Q: Which surface of the target does this antibody cover? The target is protein-lysine N-methyltransferase EEF2KMT, isoform X1, from the beetle Nicrophorus vespilloides, and the sequence may be one domain of it. The binder is an Fv, a heavy and a light variable domain.
Target sequence: MCDKQLEVIKKQFFCGVPVTEIDWKDFLEHLSWEDQELFIQQTVDSSDNILHPLRVSYQKAFVKYVLDRLGTSEAVHDVVYNAFGRLVATPNTGDSFKHYRVSEQLNLILKENANFISEGTTGLCTWQAGIALAEWCVQNQEIFKGKTLHLAQKLRKS
Starting binder: VH: EVQLQQSGAELVRPGASVKLSCTASGFTVANNPMHWVKQRPEQGLEWIGRIYLRLGRIEYDPSFQGKATITADTSSNTAYLELSSLTSEDTAVYYCTRIKNRPKYLDVYWGQGTSVTVSS VL: DIQMTQSPASLSASVGETVTITCRASGNIKNFLAWYQQKQGKSPQLLVYNTNKLADGVPSRFSGSGSGTQYSLKINSLQPEDFGSYYCQHITPEGPVTFGGGTKLEVK

Predicted starting complex, target first:
């Protein structure tokens, strides 16, 4: 398993890059059983995702994509099936988050607006807005050095 | 290229300990499962255990619990097998091997083996 | 723990013969079975994995089969280089690796 490619995929997962747009290369074609366990532990089963979860529907799509690319059942570690089963059983409700690792010392955690559906607002994608905020934070790093930032966003009508 | 280089033959006395090494090239031991296998003269293969540091996982066959200690050193990219309280039953060739079940094939590499002879 | 019982323990055969080696598991191993060949003084070499898939460079005269608890390695039309020892192996992601007791294939 290529550690550099794993870190790229993790960064893209945590900030909610659409699953088909993640830079997989040939990562899944070579992912052994033990490496599948590590991969799940560092993505959907990670402490970061447990404490500040990405949208459940996104997580389901992510694990489904992995399952589809691993192929036969002999190639798939049970941990991947167990993660998918947990996500299928999880309601797609409540708060969801995206994570932007700006530097070794600055990790932005953006809370998606939980009132999005109840207010009848547009289905705006927050990952692009999150990237713009992350770029602003890079330009203003001394304000946030060594801190984890939690932001709530309200969806605006466009 | 993947290679596993094992330490040289050992002649040891009963009751002593021995520590065998297996140095990897072409991959890192920290990120791969490393296995040890025993083969007594004219006998079959016996799995001793495995280590996968990144998962924090060290596992032993029950018959080697207390006999074998598997460790690894990331700075030298080397896995180790320590055998304690040696008896004549420990006279064998010891192999290190990397075994990975990949989606398309079983990815297996073996070291050349280390001969351990326990003699009084 | 799964135990693997391999038979026969030894086998004498002539070049050109077809031989079959069997491996029985103490419980269902779901086709997670490999076969190795070991020549005198050498490390084991993979022949077959996942019951019936040939490793790269292995001649087609080797074939594996089985399911559940019963598995076989067949060698059609033995060649001089096929004599040696053979081992089945069961491996799972989380459990111990288990080898069969081995079969020594000798020239008659």
């Amino acid at each position: 398993m290529c550690d550099k490619q794993l870190e790229v995929i993790k960064k893209q997962f945590f900030c909610g890059v659409p699953v088909t747009e993640i830079d997989w290369k040939d990562f899944l074609e070579h992912l052994s059983w033990e490496d599948q366990e590590l991969f799940i532990q560092q993505t959907v089963d990670s402490s970061d995702n447990i404490l500040h979860p990405l949208r459940v529907s996104y997580q389901k799509a992510f694990v489904k994509y992995v399952l589809d690319r691993l192929g036969t059942s002999e190639a798939v570690h049970d941990v991947v099936y167990n993660a998918f089963g947990r996500l299928v059983a999880t309601p797609n409700t409540g708060d969801s988050f995206k994570h932007y690792r700006v530097s070794e010392q600055l990790n932005l955690i953006l809370k998606e607006n939980a009132n999005f559906i109840s207010e009848g607002t547009t289905g705006l994608c927050t990952w692009q807005a999150g990237i713009a905020l992350a770029e602003w934070c890079v330009q203003n790093q001394e304000i946030f050095k060594g801190k984890t930032l939690h932001l709530a966003q309200k969806l605006r009508k466009s | 290229e993947v290679q596993l280089q094992q330490s040289g033959a050992e002649l040891v006395r009963p009751g002593a300990s021995v520590k065998l090494s297996c140095t990897a090239s072409g991959f890192t031991v920290a990120n791969n499962p490393m296995h040890w296998v025993k083969q007594r003269p004219e006998q079959g293969l016996e799995w001793i255990g495995r280590i996968y540091l990144r998962l924090g996982r060290i596992e032993y066959d029950p018959s080697f619990q207390g006999k074998a200690t598997i460790t690894a050193d990331t700075s030298s990219n080397t896995a180790y097998l320590e055998l304690s309280s040696l008896t004549s039953e420990d006279t064998a060739v010891y192999y290190c091997t990397r075994i990975k079940n990949r989606p398309k094939y079983l990815d297996v590499y073996w070291g050349q083996g280390t001969s351990v002879t326990v003699s009084s | 723990d799964i135990q693997m019982t391999q038979s026969p323990a030894s086998l004498s055969a002539s070049v050109g013969e077809t031989v079959t080696i069997t491996c029985r598991a103490s419980g269902n191993i779901k086709n997670f079975l490999a076969w190795y060949q070991q020549k005198q003084g050498k490390s084991p070499q993979l022949l077959v994995y996942n019951t019936n898939k040939l490793a790269d460079g292995v001649p087609s005269r080797f074939s594996g089969s089985g399911s559940g608890t019963q598995y076989s390695l067949k060698i059609n039309s033995l060649q001089p280089e096929d004599f040696g020892s053979y081992y089945c192996q069961h491996i799972t992601p989380e459990g111990p690796v288990t080898f069969g007791g081995g079969t020594k294939l000798e020239v008659k």

A: It covers a mostly helical surface that is rich in acid. D3, E29, E34, D35, E37, E74 and D78 supply negative charge, while W33, L38 and A75 offer greasier spots. Residues with H: or L: belong to the binder's heavy or light chain, and those without a prefix to the target. Numbers run sequentially along each chain. Any binding effect described here is a computer prediction, as are the structures; none of it has been measured.

In the starting model, H:R54 and H:R57 form salt bridges with D3 and E37, and H:K100 forms one with D35. H:Y52 packs on E34 and hydrogen-bonds to D35. The third heavy loop (CDR-H3) runs along E29 to W33, and L:F32 and L:P93 lie against W33.

Q: Take the middle of CDR-H3 first. What does a candidate with N to F at position H:101 and R to V at position H:102 do?

A: It is predicted to be strongly deleterious, so the working design stays as it was. Before the swaps, H:N101 pairs backbone to backbone with W33 and also packs on it, while the side chain of H:R102 hydrogen-bonds to the backbone of H30. The model finds no dependable placement for the new candidate, so its contacts can't explain the loss.

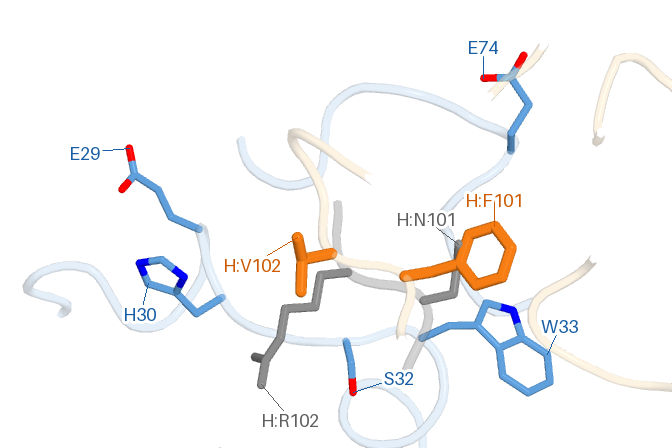
H:N101F and H:R102V near E29, H30, S32, W33 and E74; old side chains are gray, new ones orange and target residues blue. Dashes in these pictures mark polar contacts in a single prediction; the description keeps to bonds found in a majority of the models.

Q: What about R to D at position H:57 in CDR-H2, with P to I at position L:93 and E to Y at position L:94 in CDR-L3?

A: This candidate is predicted to bind far worse, and none of its swaps is kept. H:R57 had a salt bridge with E37, and L:P93 packed on W33 and H77, with L:E94 just grazing H77. Again the modelled placement is unreliable. Charge offers one plausible reason: aspartate at H:57 would put a negative group where arginine had faced a glutamate. The two light-chain swaps could contribute as well.

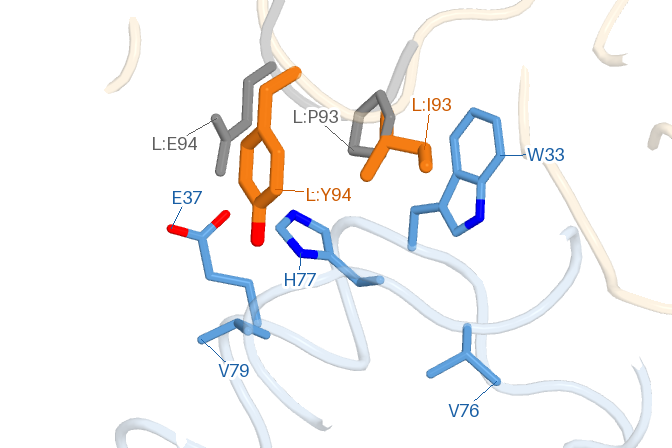
L:E94Y and L:P93I, with the variant laid onto the earlier design's pose, near W33, E37, V76, H77 and V79.

Q: Next, P to T at position H:33 in CDR-H1, together with E to K at position L:94. How does that candidate fare?

A: It outperforms the working design in silico, so H:T33 and L:K94 are carried forward. The contacts change little. H:P33 packed on E34, which H:T33 only grazes, and L:94 shifts from the edge of H77 to the edge of E37. A likely reason is charge, since lysine suits this acidic surface better than glutamate does, but the swaps aren't separated.

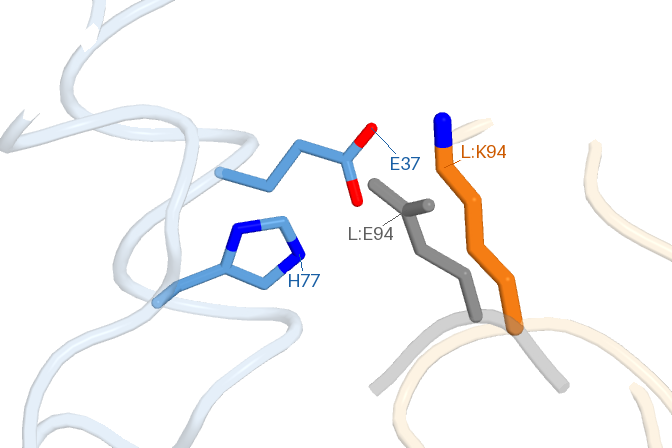
L:E94K near E37 and H77.

Q: From there, what follows from T to N at position H:33, R to K at position H:54 and P to Y at position H:103?

A: A predicted loss, so all three are dropped. H:N33 gains a hydrogen bond to E34. H:K54 still packs on L38 but no longer has the salt bridge with D3 that H:R54 made. H:Y103 packs on A75, whereas H:P103 had packed on E29, H30 and L31. The missing salt bridge may account for part of the loss, though the shift in CDR-H3 could matter as much.

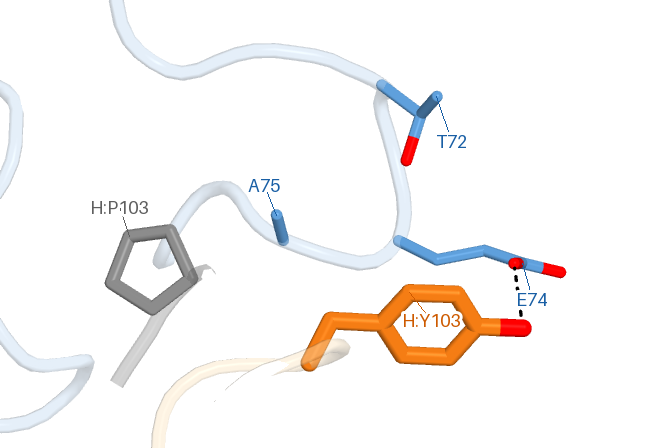
H:P103Y near T72, E74 and A75, with the old binder laid onto the new pose.

Q: Consider R to Y at position H:102 with I to T at position L:91 in CDR-L3.

A: The pair is predicted to be neutral, and the working design is unchanged. H:Y102 gives up arginine's hydrogen bond to the backbone of H30 and packs on H30, L31 and S32 instead. L:I91 had packed on W33, while L:T91 has no lasting contact. H:K100 and H:P103 also lose some packing, so the new aromatic contacts may simply offset what goes missing.

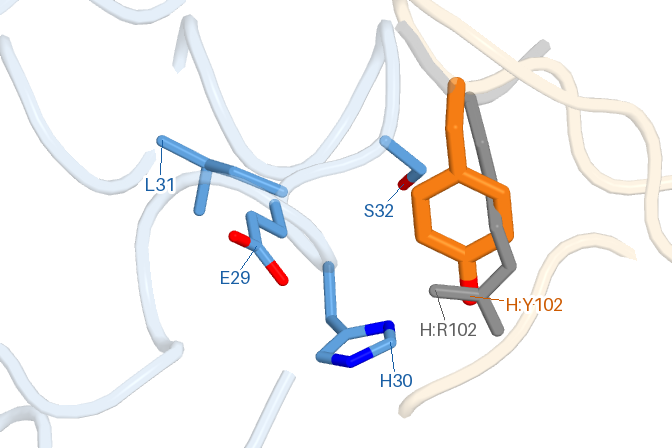
H:R102Y near E29, H30, L31 and S32.

Q: And N to L at position H:101, R to F at position H:102 and T to H at position L:92 in CDR-L3?

A: This candidate, too, comes out level with the working design in silico, and its swaps are not adopted. H:L101 keeps the backbone pairing with W33 and packs on A75. H:F102 packs on H30, L31 and S32, in place of arginine's hydrogen bond. L:H92 merely brushes E74, but L:K30 gains a salt bridge with that residue. Against this, H:P103 loses its packing on E29, H30 and L31, which may cancel the gains.

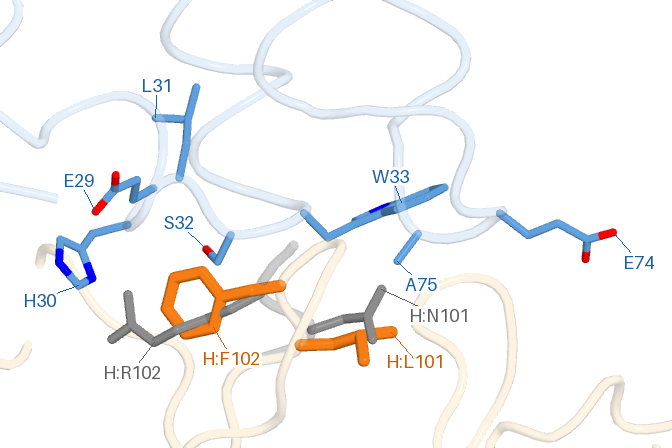
H:R102F and H:N101L near E29, H30, L31, S32, W33, E74 and A75.

Q: Now N to F at position H:101 and R to V at position H:102, combined with T to H at position L:92. What is predicted?

A: A large predicted gain, and all three swaps join the working design. H:F101 keeps its backbone pairing with W33 and packs on A75, while H:V102 packs on H30, L31 and S32. L:H92 packs on W33, and its side chain hydrogen-bonds to the backbone of E74. L:K30 forms a salt bridge with E74. H:K100 trades its salt bridge with D35 for a side-chain hydrogen bond to the backbone of H30.

The same heavy-chain pair was strongly deleterious in the starting design. Here it sits beside H:T33, L:K94 and L:H92, so context seems to matter, but the trials don't show which neighbor makes the difference.

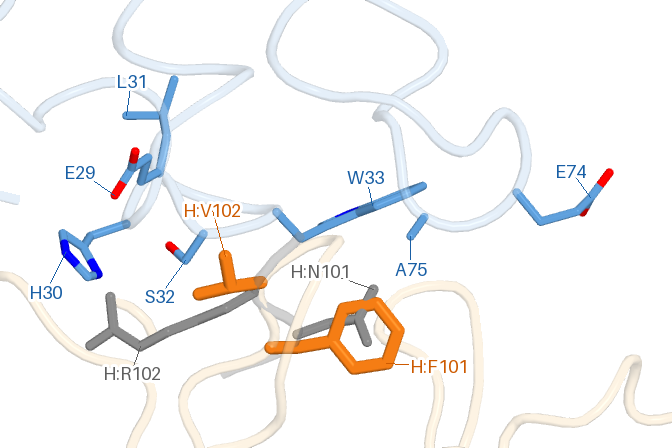
H:R102V and H:N101F near E29, H30, L31, S32, W33, E74 and A75.

Q: What do Y to T at position H:105, near the end of CDR-H3, F to Y at position L:32 in CDR-L1 and H to F at position L:92 do?

A: Together they are predicted to bind far worse, and the working design stands. H:Y105 had packed on H30 and hydrogen-bonded to it, whereas H:T105 has no steady contact. L:Y32 only skims E74 and A75, where L:F32 packed. L:F92 packs on E74 but loses both W33 and the hydrogen bond. Threonine is smaller than tyrosine and not aromatic, which may explain the empty space by H30, though the blame can't be divided among the three.

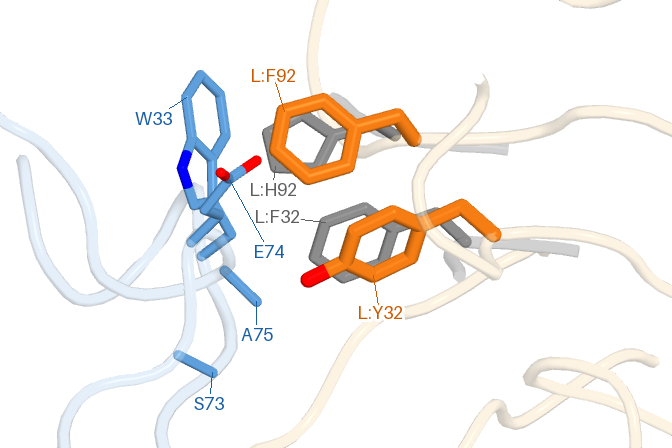
L:F32Y and L:H92F near W33, S73, E74 and A75.

Q: Try A to T at position H:30 in CDR-H1, V to I at position H:102 and P to K at position H:103.

A: The result is a large predicted loss, and none is kept. Position H:30 has no steady contact before or after. H:I102 keeps H30 but loses L31 and S32. H:K103 gains a salt bridge with E29 and a side-chain hydrogen bond to the backbone of R69, giving up proline's packing on L70 and A75. H:F101 also loses A75. The added charge pair evidently doesn't make up for the rest, perhaps because nonpolar packing is lost.

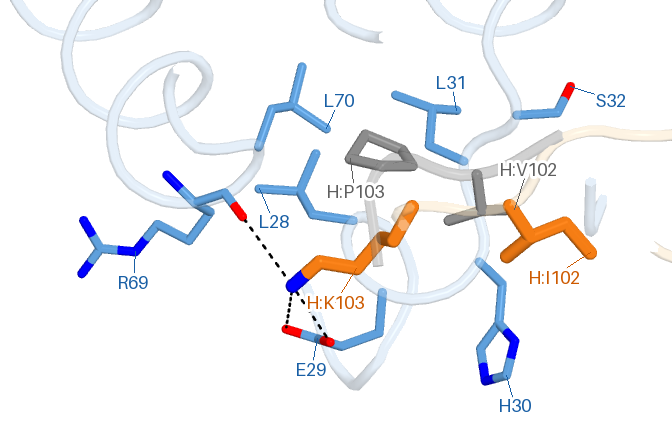
H:P103K and H:V102I near L28, E29, H30, L31, S32, R69 and L70.

Q: What happens with A to T at position H:30 and K to R at position H:104 in CDR-H3?

A: The candidate is predicted to be neutral, so the working design keeps H:A30 and H:K104. H:T30 again has no steady contact. H:K104 had only grazed R69, while the side chain of H:R104 hydrogen-bonds to that residue's backbone. One extra polar contact at the edge may be too little to shift the prediction.

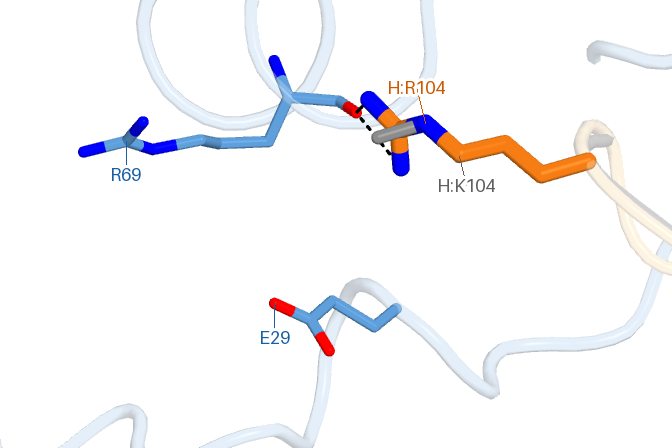
H:K104R near E29 and R69.

Q: How about F to Y at position H:101 and Y to L at position H:105?

A: This candidate strongly underperforms in silico and is set aside. H:Y101 keeps the backbone pairing with W33 but loses the packing on A75. H:L105 has no steady contact, so both the packing and the hydrogen bond to H30 are gone. Leucine is greasy but can't hydrogen-bond through its side chain, which may be part of the cost. L:H92 also loses its hydrogen bond to the backbone of E74.

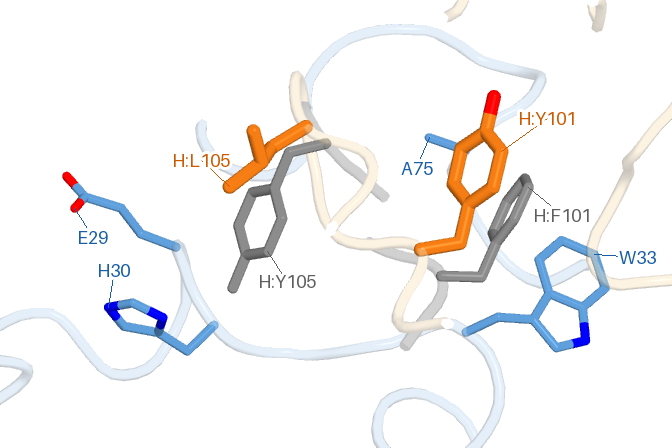
H:F101Y and H:Y105L near E29, H30, W33 and A75.

Q: Next, N to K at position H:31 in CDR-H1, Y to S at position H:105 and P to G at position L:93.

A: Together they are predicted to be strongly deleterious, and the working design is unchanged. H:K31 replaces asparagine's hydrogen bond to D3 with a salt bridge. H:S105, however, has no steady contact, and L:G93 only grazes W33, where proline packed. Both replacements are smaller, so lost packing probably outweighs the new charge pair.

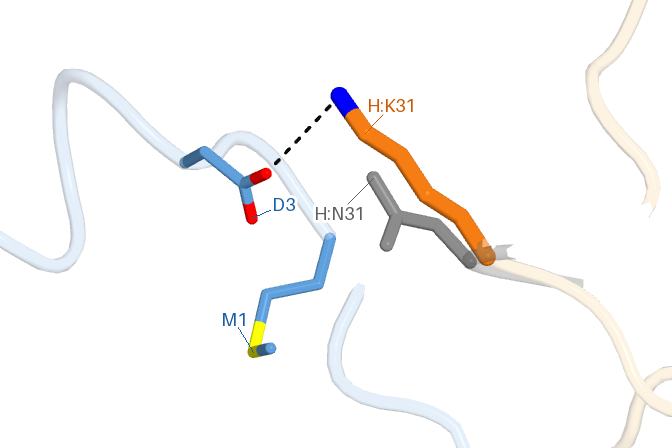
H:N31K near M1 and D3.

Q: What about Y to L at position H:52 in CDR-H2 and H to K at position L:92?

A: They bring a predicted loss, and neither is adopted. H:L52 still packs on E34 but can't replace tyrosine's hydrogen bond to D35. L:K92 has no steady contact, where histidine had packed on W33 and bonded to the backbone of E74. H:N31 and H:R54 also lose their contacts with D3. Fewer polar contacts may explain the result, with the two swaps' shares unknown.

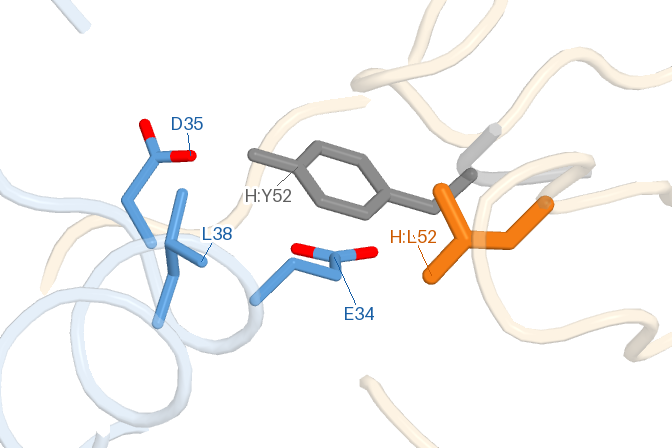
H:Y52L near E34, D35 and L38.

Q: And K to R at position H:104 with I to T at position L:91?

A: This candidate is predicted to be beneficial, so H:R104 and L:T91 enter the working design. The side chain of H:R104 hydrogen-bonds to the backbone of R69, which lysine only grazed. L:91 has no steady contact with either residue. The arginine contact is a natural candidate for the gain, yet H:R104 was neutral alongside H:T30, so the contacts don't settle the cause.

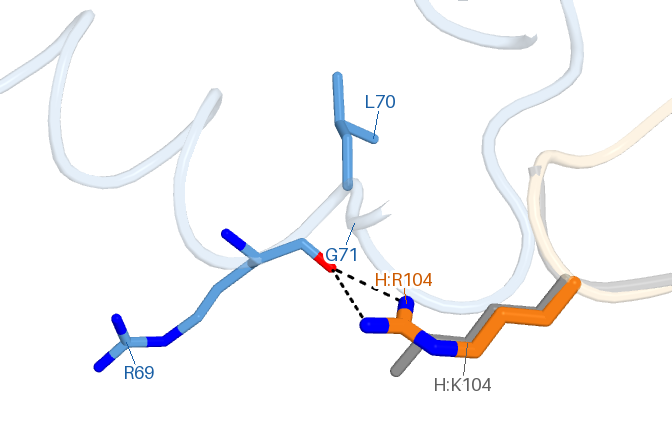
H:K104R near R69, L70 and G71.

Q: Where does the working design end up?

A: That last candidate is the overall best, with a large predicted gain over the start. It carries H:T33, H:F101, H:V102, H:R104, L:T91, L:H92 and L:K94. In its model, H:T33 hydrogen-bonds to E34, and L:K94 packs on W33 and forms a salt bridge with D78.
Final binder: VH: EVQLQQSGAELVRPGASVKLSCTASGFTVANNTMHWVKQRPEQGLEWIGRIYLRLGRIEYDPSFQGKATITADTSSNTAYLELSSLTSEDTAVYYCTRIKFVPRYLDVYWGQGTSVTVSS VL: DIQMTQSPASLSASVGETVTITCRASGNIKNFLAWYQQKQGKSPQLLVYNTNKLADGVPSRFSGSGSGTQYSLKINSLQPEDFGSYYCQHTHPKGPVTFGGGTKLEVK

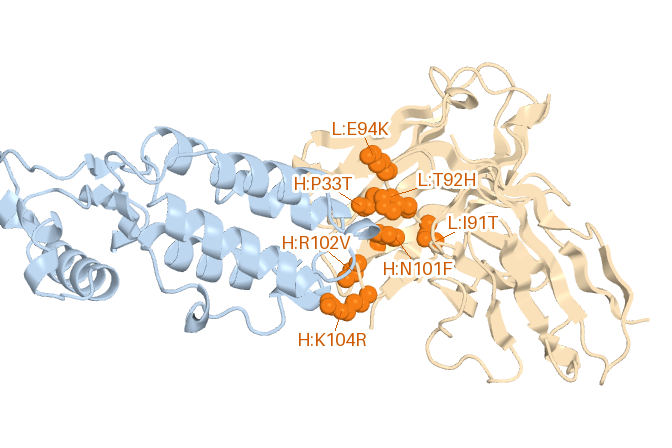
The whole final complex, target pale blue and binder pale orange, with side chains that differ from the start as orange spheres.

Q: What does this target want from a binder?

A: The predictions favor basic side chains facing its acids: arginine at H:54 for D3 and at H:57 for E37, with lysine at L:30 for E74 and at L:94 for D78. Charge alone is not enough, since candidates with new salt bridges at H:31 or H:103 still lost when other contacts went.

They also favor tyrosine at H:52, for E34 and D35, and at H:105, for H30. Threonine, leucine and serine at H:105 each came with a large predicted loss, always in company. In the center, phenylalanine at H:101 and valine at H:102 suit A75 and the H30 to S32 stretch, but only in the later context. Proline at H:103 and L:93, phenylalanine at L:32 and histidine at L:92 are best kept, though their replacements were never tested alone.

What to avoid, then, is acid facing acid, small side chains where tyrosine or proline packs, and trading away nonpolar packing for a single new charge pair.